# A nanobody against a bacterial acetyltransferase, change by change

The starting design is a 116-residue nanobody that sits with its CDR3 loop along a strand of its target, a bacterial acetyltransferase. All structures here are computed, so read every binding effect as a prediction, not a measurement. Numbering is sequential along each chain and follows no antibody scheme.

Target sequence: MNANVITADIRYTDWLISHDPHVPAHWVKRCLSAGEYIITLTDAEPAGFLRYSWFWGVIPYMDMIWVIPQYRRRGIGGLLFQRWETAMREQQATQLMTSSVADEKEPQQFHRSNGFREAGAISFGKFQPQSEVFLIKDL

Starting nanobody: EVQLQASGGGLVQAGGSLRLSCAASRSISTMHTIGWYRQAPGKQRELVASISFLDIINYPDSVKGRFAISRDNAENTVYLQMNSLKPEDTAVYYCNTEGRNIGEFWGQGTQVTVSS

Co-folded model of the target and the binder:
Amino acid sequence: MNANVITADIRYTDWLISHDPHVPAHWVKRCLSAGEYIITLTDAEPAGFLRYSWFWGVIPYMDMIWVIPQYRRRGIGGLLFQRWETAMREQQATQLMTSSVADEKEPQQFHRSNGFREAGAISFGKFQPQSEVFLIKDL
Amino acid sequence: EVQLQASGGGLVQAGGSLRLSCAASRSISTMHTIGWYRQAPGKQRELVASISFLDIINYPDSVKGRFAISRDNAENTVYLQMNSLKPEDTAVYYCNTEGRNIGEFWGQGTQVTVSS
């Protein structure tokens, strides 16, 4: 299996709209235009993505990380994260941020294995009844 | 941790209909995508329907127009309405939920058998 990790461009718009349903299509396009999607290509086909944004304009925030089910448990999530961290260090970031739902243990374990630590929790009320745990990694 | 329970499977004649239910142990309507997958003997598990918290719905071509996913947030339940069933739809059907991060939660499967 040959995996390649790149910053996505507009060629991947339709694939991302189909596979990133947590944001509307106009937001996918916005993130693409800003270079805020990293994707894996396995045998030249998209296999997963990481979408990020800039909290306060200065802290890279991992909004979402996802891998096609067939390619899970093969280290692709780690490759996406490693490429993102490298790219953010090259852009002079000094901290990374992400979050997950408080009662979801597997996402939190993934973040801890990548060097994140818990930094607090936010309640979003009716929008999300479960608390959101925020995590940071100093670079 | 959320628990999912899939039910509603059974034996049905070709051309018939069946409705599957996936009940969650707590609210999963926000920040999650809920999906139905199926696995026939000797084949890989494949997506047959998904719905996000933004009501973005996806179907593969093999079931588009025949299957419909819906959710009832008050009951924490997602439904798969399967119409015009074919013998090729015979499989174990699973529901899952996935959030914004690596990590997924699966229910136990329910068998659907479509006889000719």
């Amino acid at each position: 299996m040959n995996a390649n990790v790149i910053t996505a461009d507009i060629r991947y718009t339709d694939w991302l709209i189909s596979h990133d349903p947590h944001v509307p299509a106009h937001w996918v396009k916005r993130c693409l235009s800003a270079g805020e999607y990293i994707i894996t290509l396995t045998d030249a086909e998209p296999a997963g993505f990481l979408r990020y944004s800039w909290f306060w304009g200065v802290i890279p925030y991992m909004d979402m990380i996802w891998v096609i089910p067939q390619y899970r448990r093969r280290g692709i999530g780690g490759l996406l994260f490693q490429r993102w961290e490298t790219a953010m260090r090259e852009q002079q970031a000094t901290q990374l941020m992400t979050s997950s739902v408080a009662d979801e243990k597997e996402p939190q374990q993934f973040h801890r294995s990548n060097g994140f630590r818990e930094a607090g929790a936010i309640s979003f009320g009716k929008f999300q009844p479960q608390s959101e745990v925020f995590l940071i990694k100093d670079l | 941790e959320v628990q999912l329970q899939a039910s509603g499977g059974g034996l049905v004649q070709a051309g018939g209909s069946l409705r599957l239910s996936c009940a969650a142990s707590r609210s999963i309507s926000t920040m999650h995508t809920i999906g139905w997958y199926r696995q026939a003997p000797g084949k890989q598990r494949e997506l047959v329907a998904s719905i996000s918290f933004l009501d973005i719905i996806n179907y593969p071509d093999s079931v588009k127009g025949r299957f419909a996913i819906s959710r009832d947030n008050a009951e924490n339940t997602v439904y798969l309405q399967m119409n015009s069933l074919k013998p090729e739809d015979t499989a174990v059907y699973y529901c899952n939920t996935e959030g914004r991060n690596i990590g997924e939660f699966w229910g136990q499967g329910t068998q659907v058998t479509v006889s000719s």

In CDR3, Arg100 pairs its backbone with target Ile65 and forms a salt bridge with target Glu132, while Glu98 engages target Trp66 and Arg72. CDR2 rests on the target's Pro21–Val23 loop, and Arg26 in CDR1 reaches an acidic patch on the target.

## F53L/I102T

Binder Phe53 lies against target His22, and Ile102 against target Ile65 and Phe110. Predicted binding for F53L/I102T is far weaker than for the starting design, and the variant finds no convincing placement. A small, polar threonine may suit that hydrophobic patch poorly, though losing the ring at 53 could also matter.

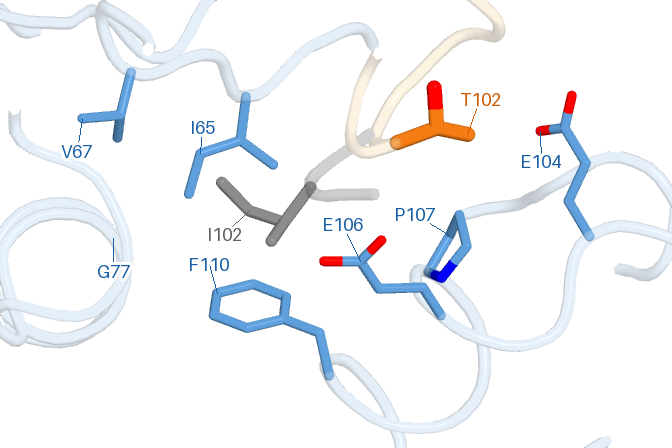
I102T near target Ile65 and Phe110, with the old side chain gray, the new one orange and target residues blue. Here and below, any dashes link polar atoms that lie close in one sampled model; the text goes by what most predictions agree on, which may be fewer bonds.

## I102L

Here binder Ile102 alone changes, beside target Ile65 and Phe110. The nanobody's modelled grip tightens, and this variant becomes the current lead. Leu102 keeps both partners, adds target Trp66 and Val67, and hydrogen-bonds backbone to backbone with target Ile65. Leucine branches farther from the main chain, which probably lets it settle against the strand and outweighs contacts lost by binder Glu1 and Asn101.

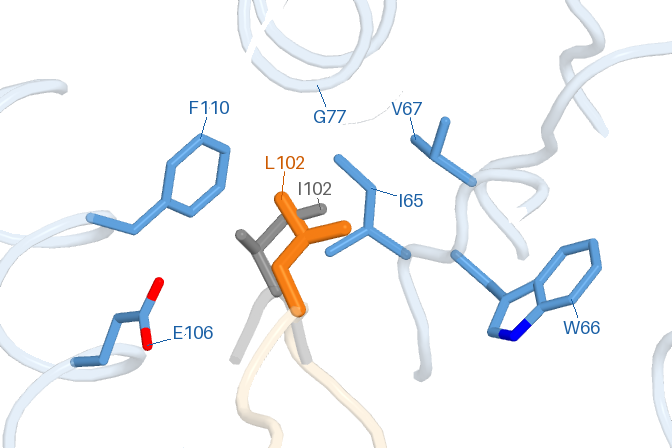
I102L with target Ile65, Trp66, Val67 and Phe110.

## N101D

Binder Asn101 touches target Ile65 and His111 and hydrogen-bonds to the backbone of target Ser99. Taken alone, N101D is expected to bind far less tightly than the current lead, with no reliable pose. Aspartate gives up a hydrogen-bond donor and adds a charge, which this version of the nanobody apparently cannot accommodate.

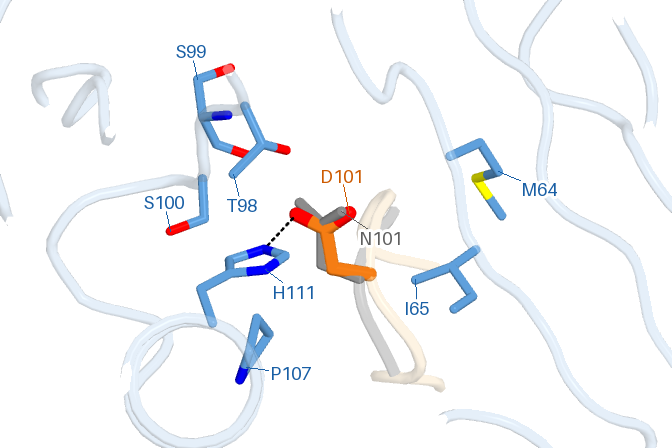
N101D with target Ile65, Ser99 and His111.

## T30I/H32Y/S52D/G103R

Binder Thr30, His32 and Ser52 hydrogen-bond to target Phe127, Glu104 and Pro21, respectively, while Gly103 grazes target Pro107. The set sharply weakens predicted binding and leaves the pose uncertain. Lost hydrogen bonds or crowding could be responsible, but no single change can be blamed.

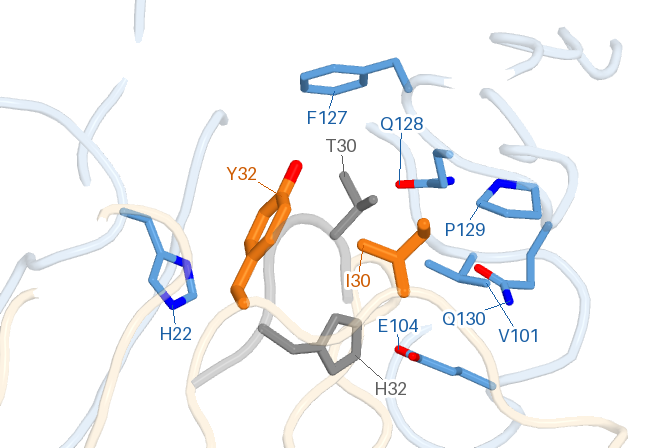
H32Y and T30I overlaid on the earlier pose, near target Glu104, Phe127 and Gln128.

## T30I/E98Q/R100F/N101L

Binder Thr30 sits on target Phe127 and Gln128. Glu98 and Arg100 form salt bridges with target Arg72 and Glu132, and Asn101 bonds to target Ser99. Grafting these changes onto the current lead greatly loosens its computed grip, and no dependable complex emerges. Stripping charges and hydrogen-bonding groups from the center of CDR3 is a plausible cause.

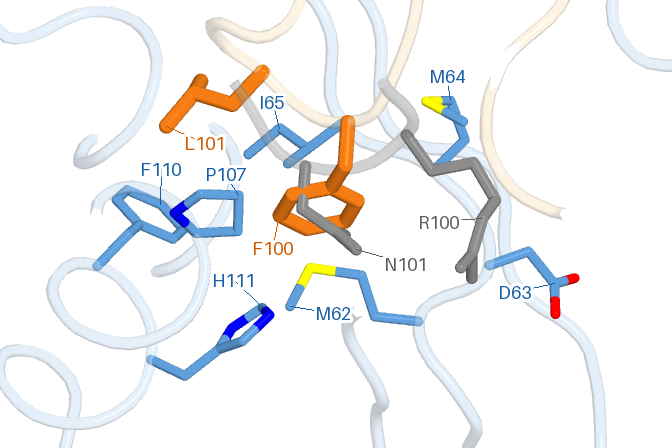
R100F and N101L with target Met64, Ile65 and His111.

## S27W/N58K/N101D/E104Y

Binder Ser27 bonds through its backbone to target Gln130, and Asn58 just reaches target Ser18. Asn101 lies by target Ser99 and His111, and the binder's Glu104 forms a salt bridge with target Arg72. Predicted binding is stronger than for the current lead, so all four changes carry forward.

Trp27 now rests on target Gln128 and Pro129, and Lys58 bonds to the backbone of target Ser18. Asp101 bonds to target Ser100 and His111, despite the like charge of target Glu104 nearby. Tyr104 lies along target Arg72 and bonds to the backbone of target Val67. Since N101D fares badly alone, its companions seem to make it workable, perhaps partly by offsetting its negative charge.

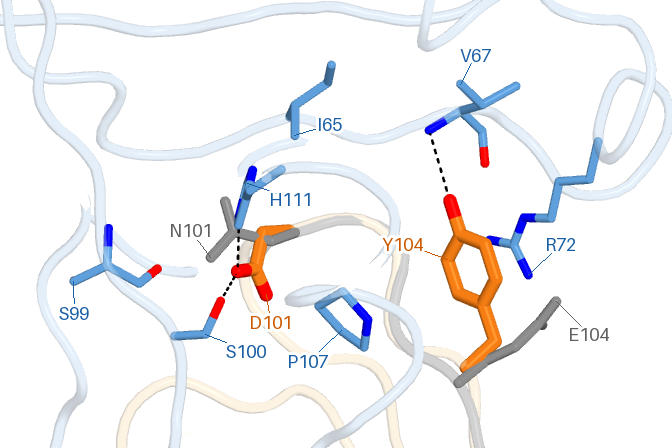
N101D and E104Y with target Val67, Arg72, Ser100 and His111.

## R26K/K58A/L102Y/Y104G

Binder Arg26 pairs with target Asp103 and Glu104, and Lys58 with target Ser18. Leu102 and Tyr104 line the target's Ile65–Val67 stretch. With these changes the modelled grip becomes far looser, and no clear pose remains. Alanine and glycine remove contacting side chains, while tyrosine may be too bulky at 102.

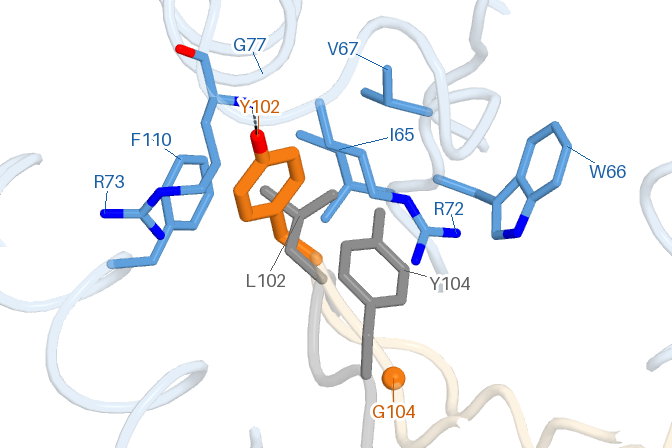
L102Y and Y104G with target Ile65, Val67, Arg72 and Phe110.

## I56R

Binder Ile56 leans on target Pro21. By itself, I56R is predicted to bind less tightly than the current lead. Arg56 trades that nonpolar contact for hydrogen bonds to the backbones of target Ile17 and Asp20. In this setting, the new bonds apparently do not repay the exchange.

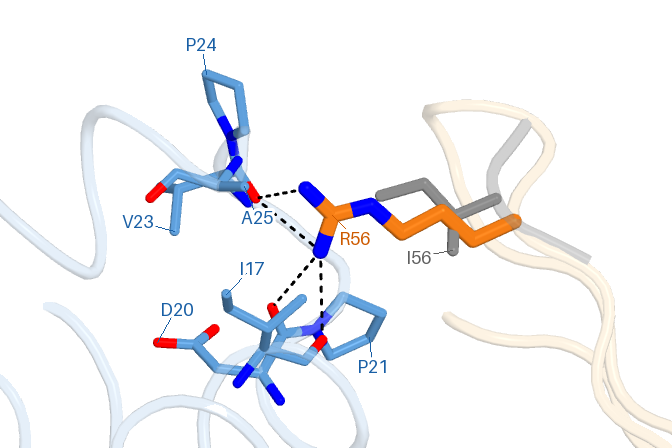
I56R with target Ile17, Asp20 and Pro21.

## W27S/G99T/D101S/L102G

Binder Trp27 covers target Gln128 and Pro129, and Gly99 skims target His22 and Met64. Asp101 bonds to target Ser100 and His111, and Leu102 contacts target Ile65, Trp66 and Phe110. The combination severely weakens expected binding, and the nanobody has no well-defined position. Emptying the hydrophobic site at 102 is a likely contributor, though it is not isolated here.

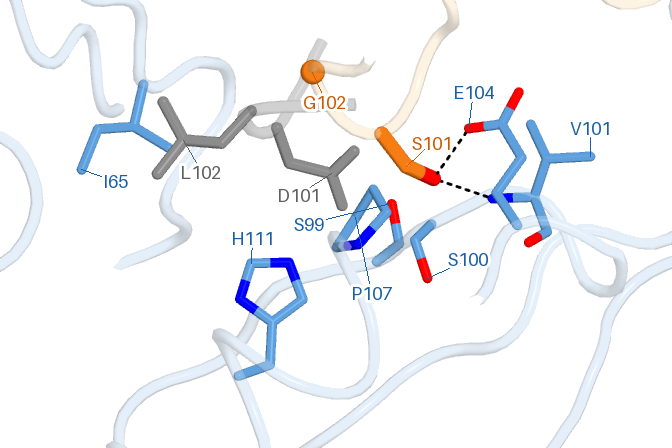
D101S and L102G with target Ile65, Ser100 and His111.

## T30Q/S52R

Binder Thr30 and Ser52 fit against target Phe127 and Pro21, respectively, each bonding to its partner's backbone. Adding T30Q/S52R to the current lead greatly loosens its predicted grip and leaves no trustworthy pose. Longer side chains may not fit where these short ones approach the target so closely.

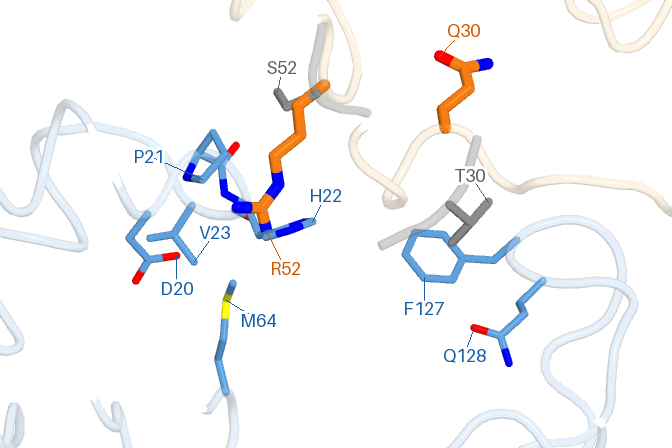
S52R and T30Q overlaid on the earlier pose, near target Pro21, His22 and Phe127.

## D55G

Binder Asp55 has no lasting contact with the target. Computed binding for D55G is weaker than for the current lead. Gly55 makes no steady contact either, but binder Ile56 loses target Pro21, Trp27 loses target Gln128, and Thr30 no longer rests on target Phe127. The effect seems indirect, perhaps through a more flexible CDR2.

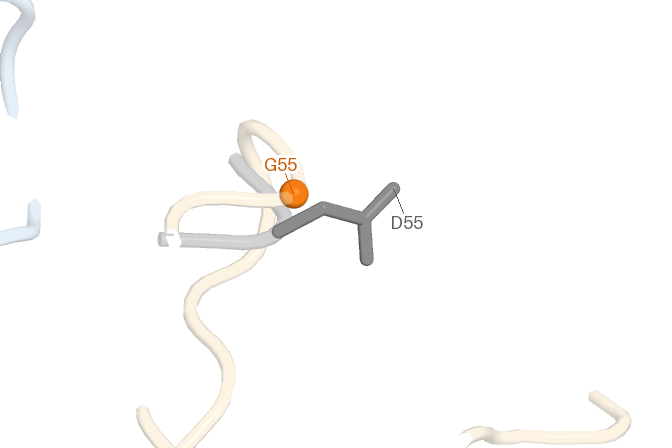
D55G, with no target residue close enough to draw.

## R26K/T30V/F53Y/L54I

Binder Arg26 forms salt bridges with target Asp103 and Glu104, and Thr30 bonds to target Phe127. Phe53 touches target His22, and Leu54 spans target His22 to Pro24. These conservative changes loosen the modelled grip. Lys26 only brushes target Asp103, Val30 lacks the hydrogen bond, and Tyr53 and Ile54 both leave target His22, with Tyr53 moving to target Phe127. New contacts from binder Ser29, Met31 and Thr33 apparently fail to compensate.

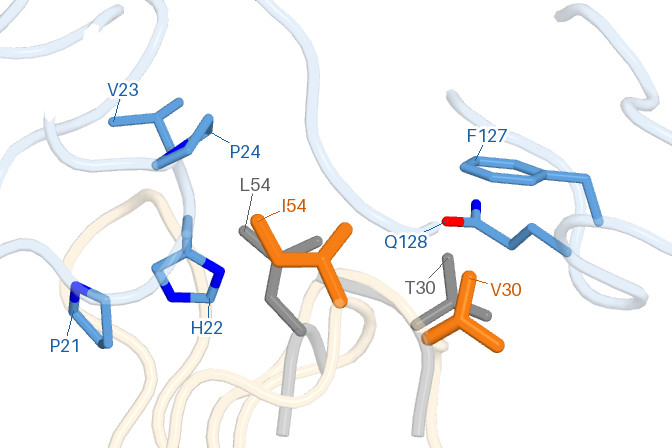
L54I and T30V with target His22, Val23, Pro24 and Phe127.

## D101I/Y104K

Binder Asp101 bonds to target Ser100 and His111, and Tyr104 to the backbone of target Val67. This variant is expected to bind far less tightly than the current lead. Ile101 nestles among target Ile65, Pro107, Phe110 and His111, and Lys104 stays against target Arg72, but both positions lose their hydrogen bonds. Binder Arg26 also loses its bridge to target Glu104. Extra packing probably cannot cover these losses, and lysine beside arginine may add repulsion.

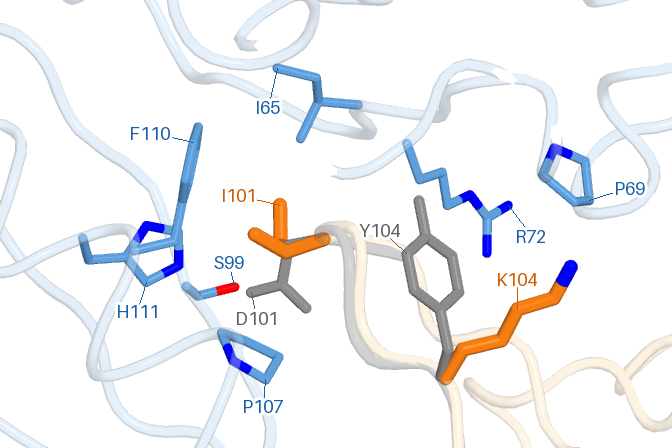
D101I and Y104K with target Ile65, Arg72, Phe110 and His111.

## S29L/I56R

Binder Ser29 makes no steady target contact, while Ile56 rests on target Pro21. The pair improves predicted binding and becomes the current lead. Arg56 bonds to the backbones of target Ile17, Asp20 and Val23 and lies against target Ile17. Binder Glu1, Thr30 and Arg100 gain hydrogen bonds to target Lys105, Gln128 and Asp63, respectively, although some CDR1 contacts disappear.

I56R alone does worse on the same parent, so S29L makes the difference here. Yet Leu29 has no steady target contact, and the contacts do not explain its benefit. It may adjust the shape of CDR1.

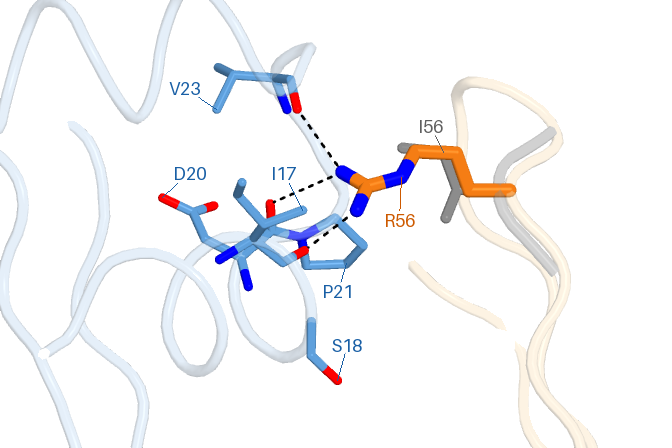
I56R with target Ile17, Asp20 and Val23.

## T33V/D101H

Binder Thr33 hydrogen-bonds to target His22, and Asp101 to target Ser100 and His111. Placing T33V/D101H on the current lead loosens its computed grip. Val33 touches target Pro21 and His22 without bonding, and His101 bonds instead to the backbones of target Met62, Asp63 and Ser99. Binder Leu54 also loses target His22, and Thr30 loses target Gln128. A poorer hold on that histidine may contribute, but the two changes cannot be separated.

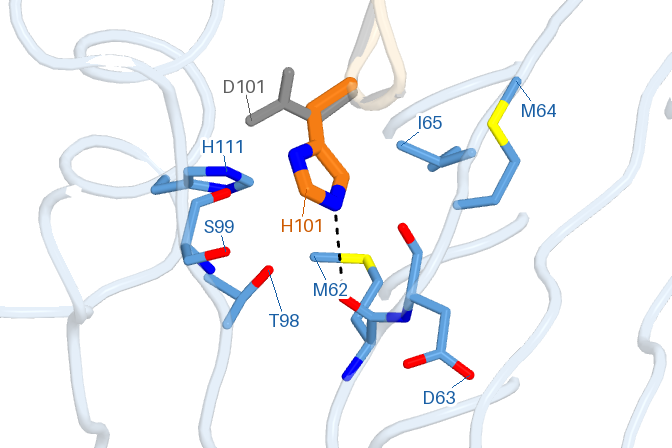
D101H with target Met62, Asp63, Ser99 and His111.

## What this target wants from a binder

The best design is the S29L/I56R variant, carrying S27W/S29L/I56R/N58K/N101D/I102L/E104Y relative to the start. It is predicted to bind far better than the starting design, with a confidently modelled interface.

Final nanobody: EVQLQASGGGLVQAGGSLRLSCAASRWILTMHTIGWYRQAPGKQRELVASISFLDRIKYPDSVKGRFAISRDNAENTVYLQMNSLKPEDTAVYYCNTEGRDLGYFWGQGTQVTVSS

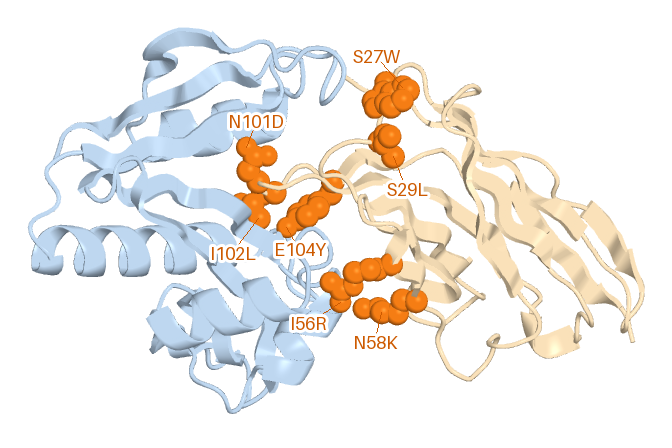
The final complex, with the target pale blue, the binder pale orange and side chains that differ from the start as orange spheres.

The predictions favor a CDR3 that pairs with the target's backbone at Ile65 and sets leucine at 102 against target Ile65, Trp66 and Phe110. Around it, they favor Glu98 and Tyr104 facing target Arg72, Arg100 facing target Glu132, and Asp101 bonding to target Ser100 and His111.

In the other loops, the favored designs keep Arg26 by target Asp103, His32 by target Glu104, and small hydroxyl side chains at 30, 33 and 52. Nonpolar Phe53 and Leu54 cover target Phe127 and His22–Val23, while long, basic side chains at 56 and 58 reach the target's backbone around Ile17 and Ser18.

The models discourage shrinking Leu102, enlarging Thr30 or Ser52, and trading CDR3's polar groups for hydrophobic ones, though that evidence comes from combined changes. Glycine at 55 is also disfavored. Finally, Asp101 and Arg56 are favored only in company, so avoid transplanting either without the changes that arrive with it.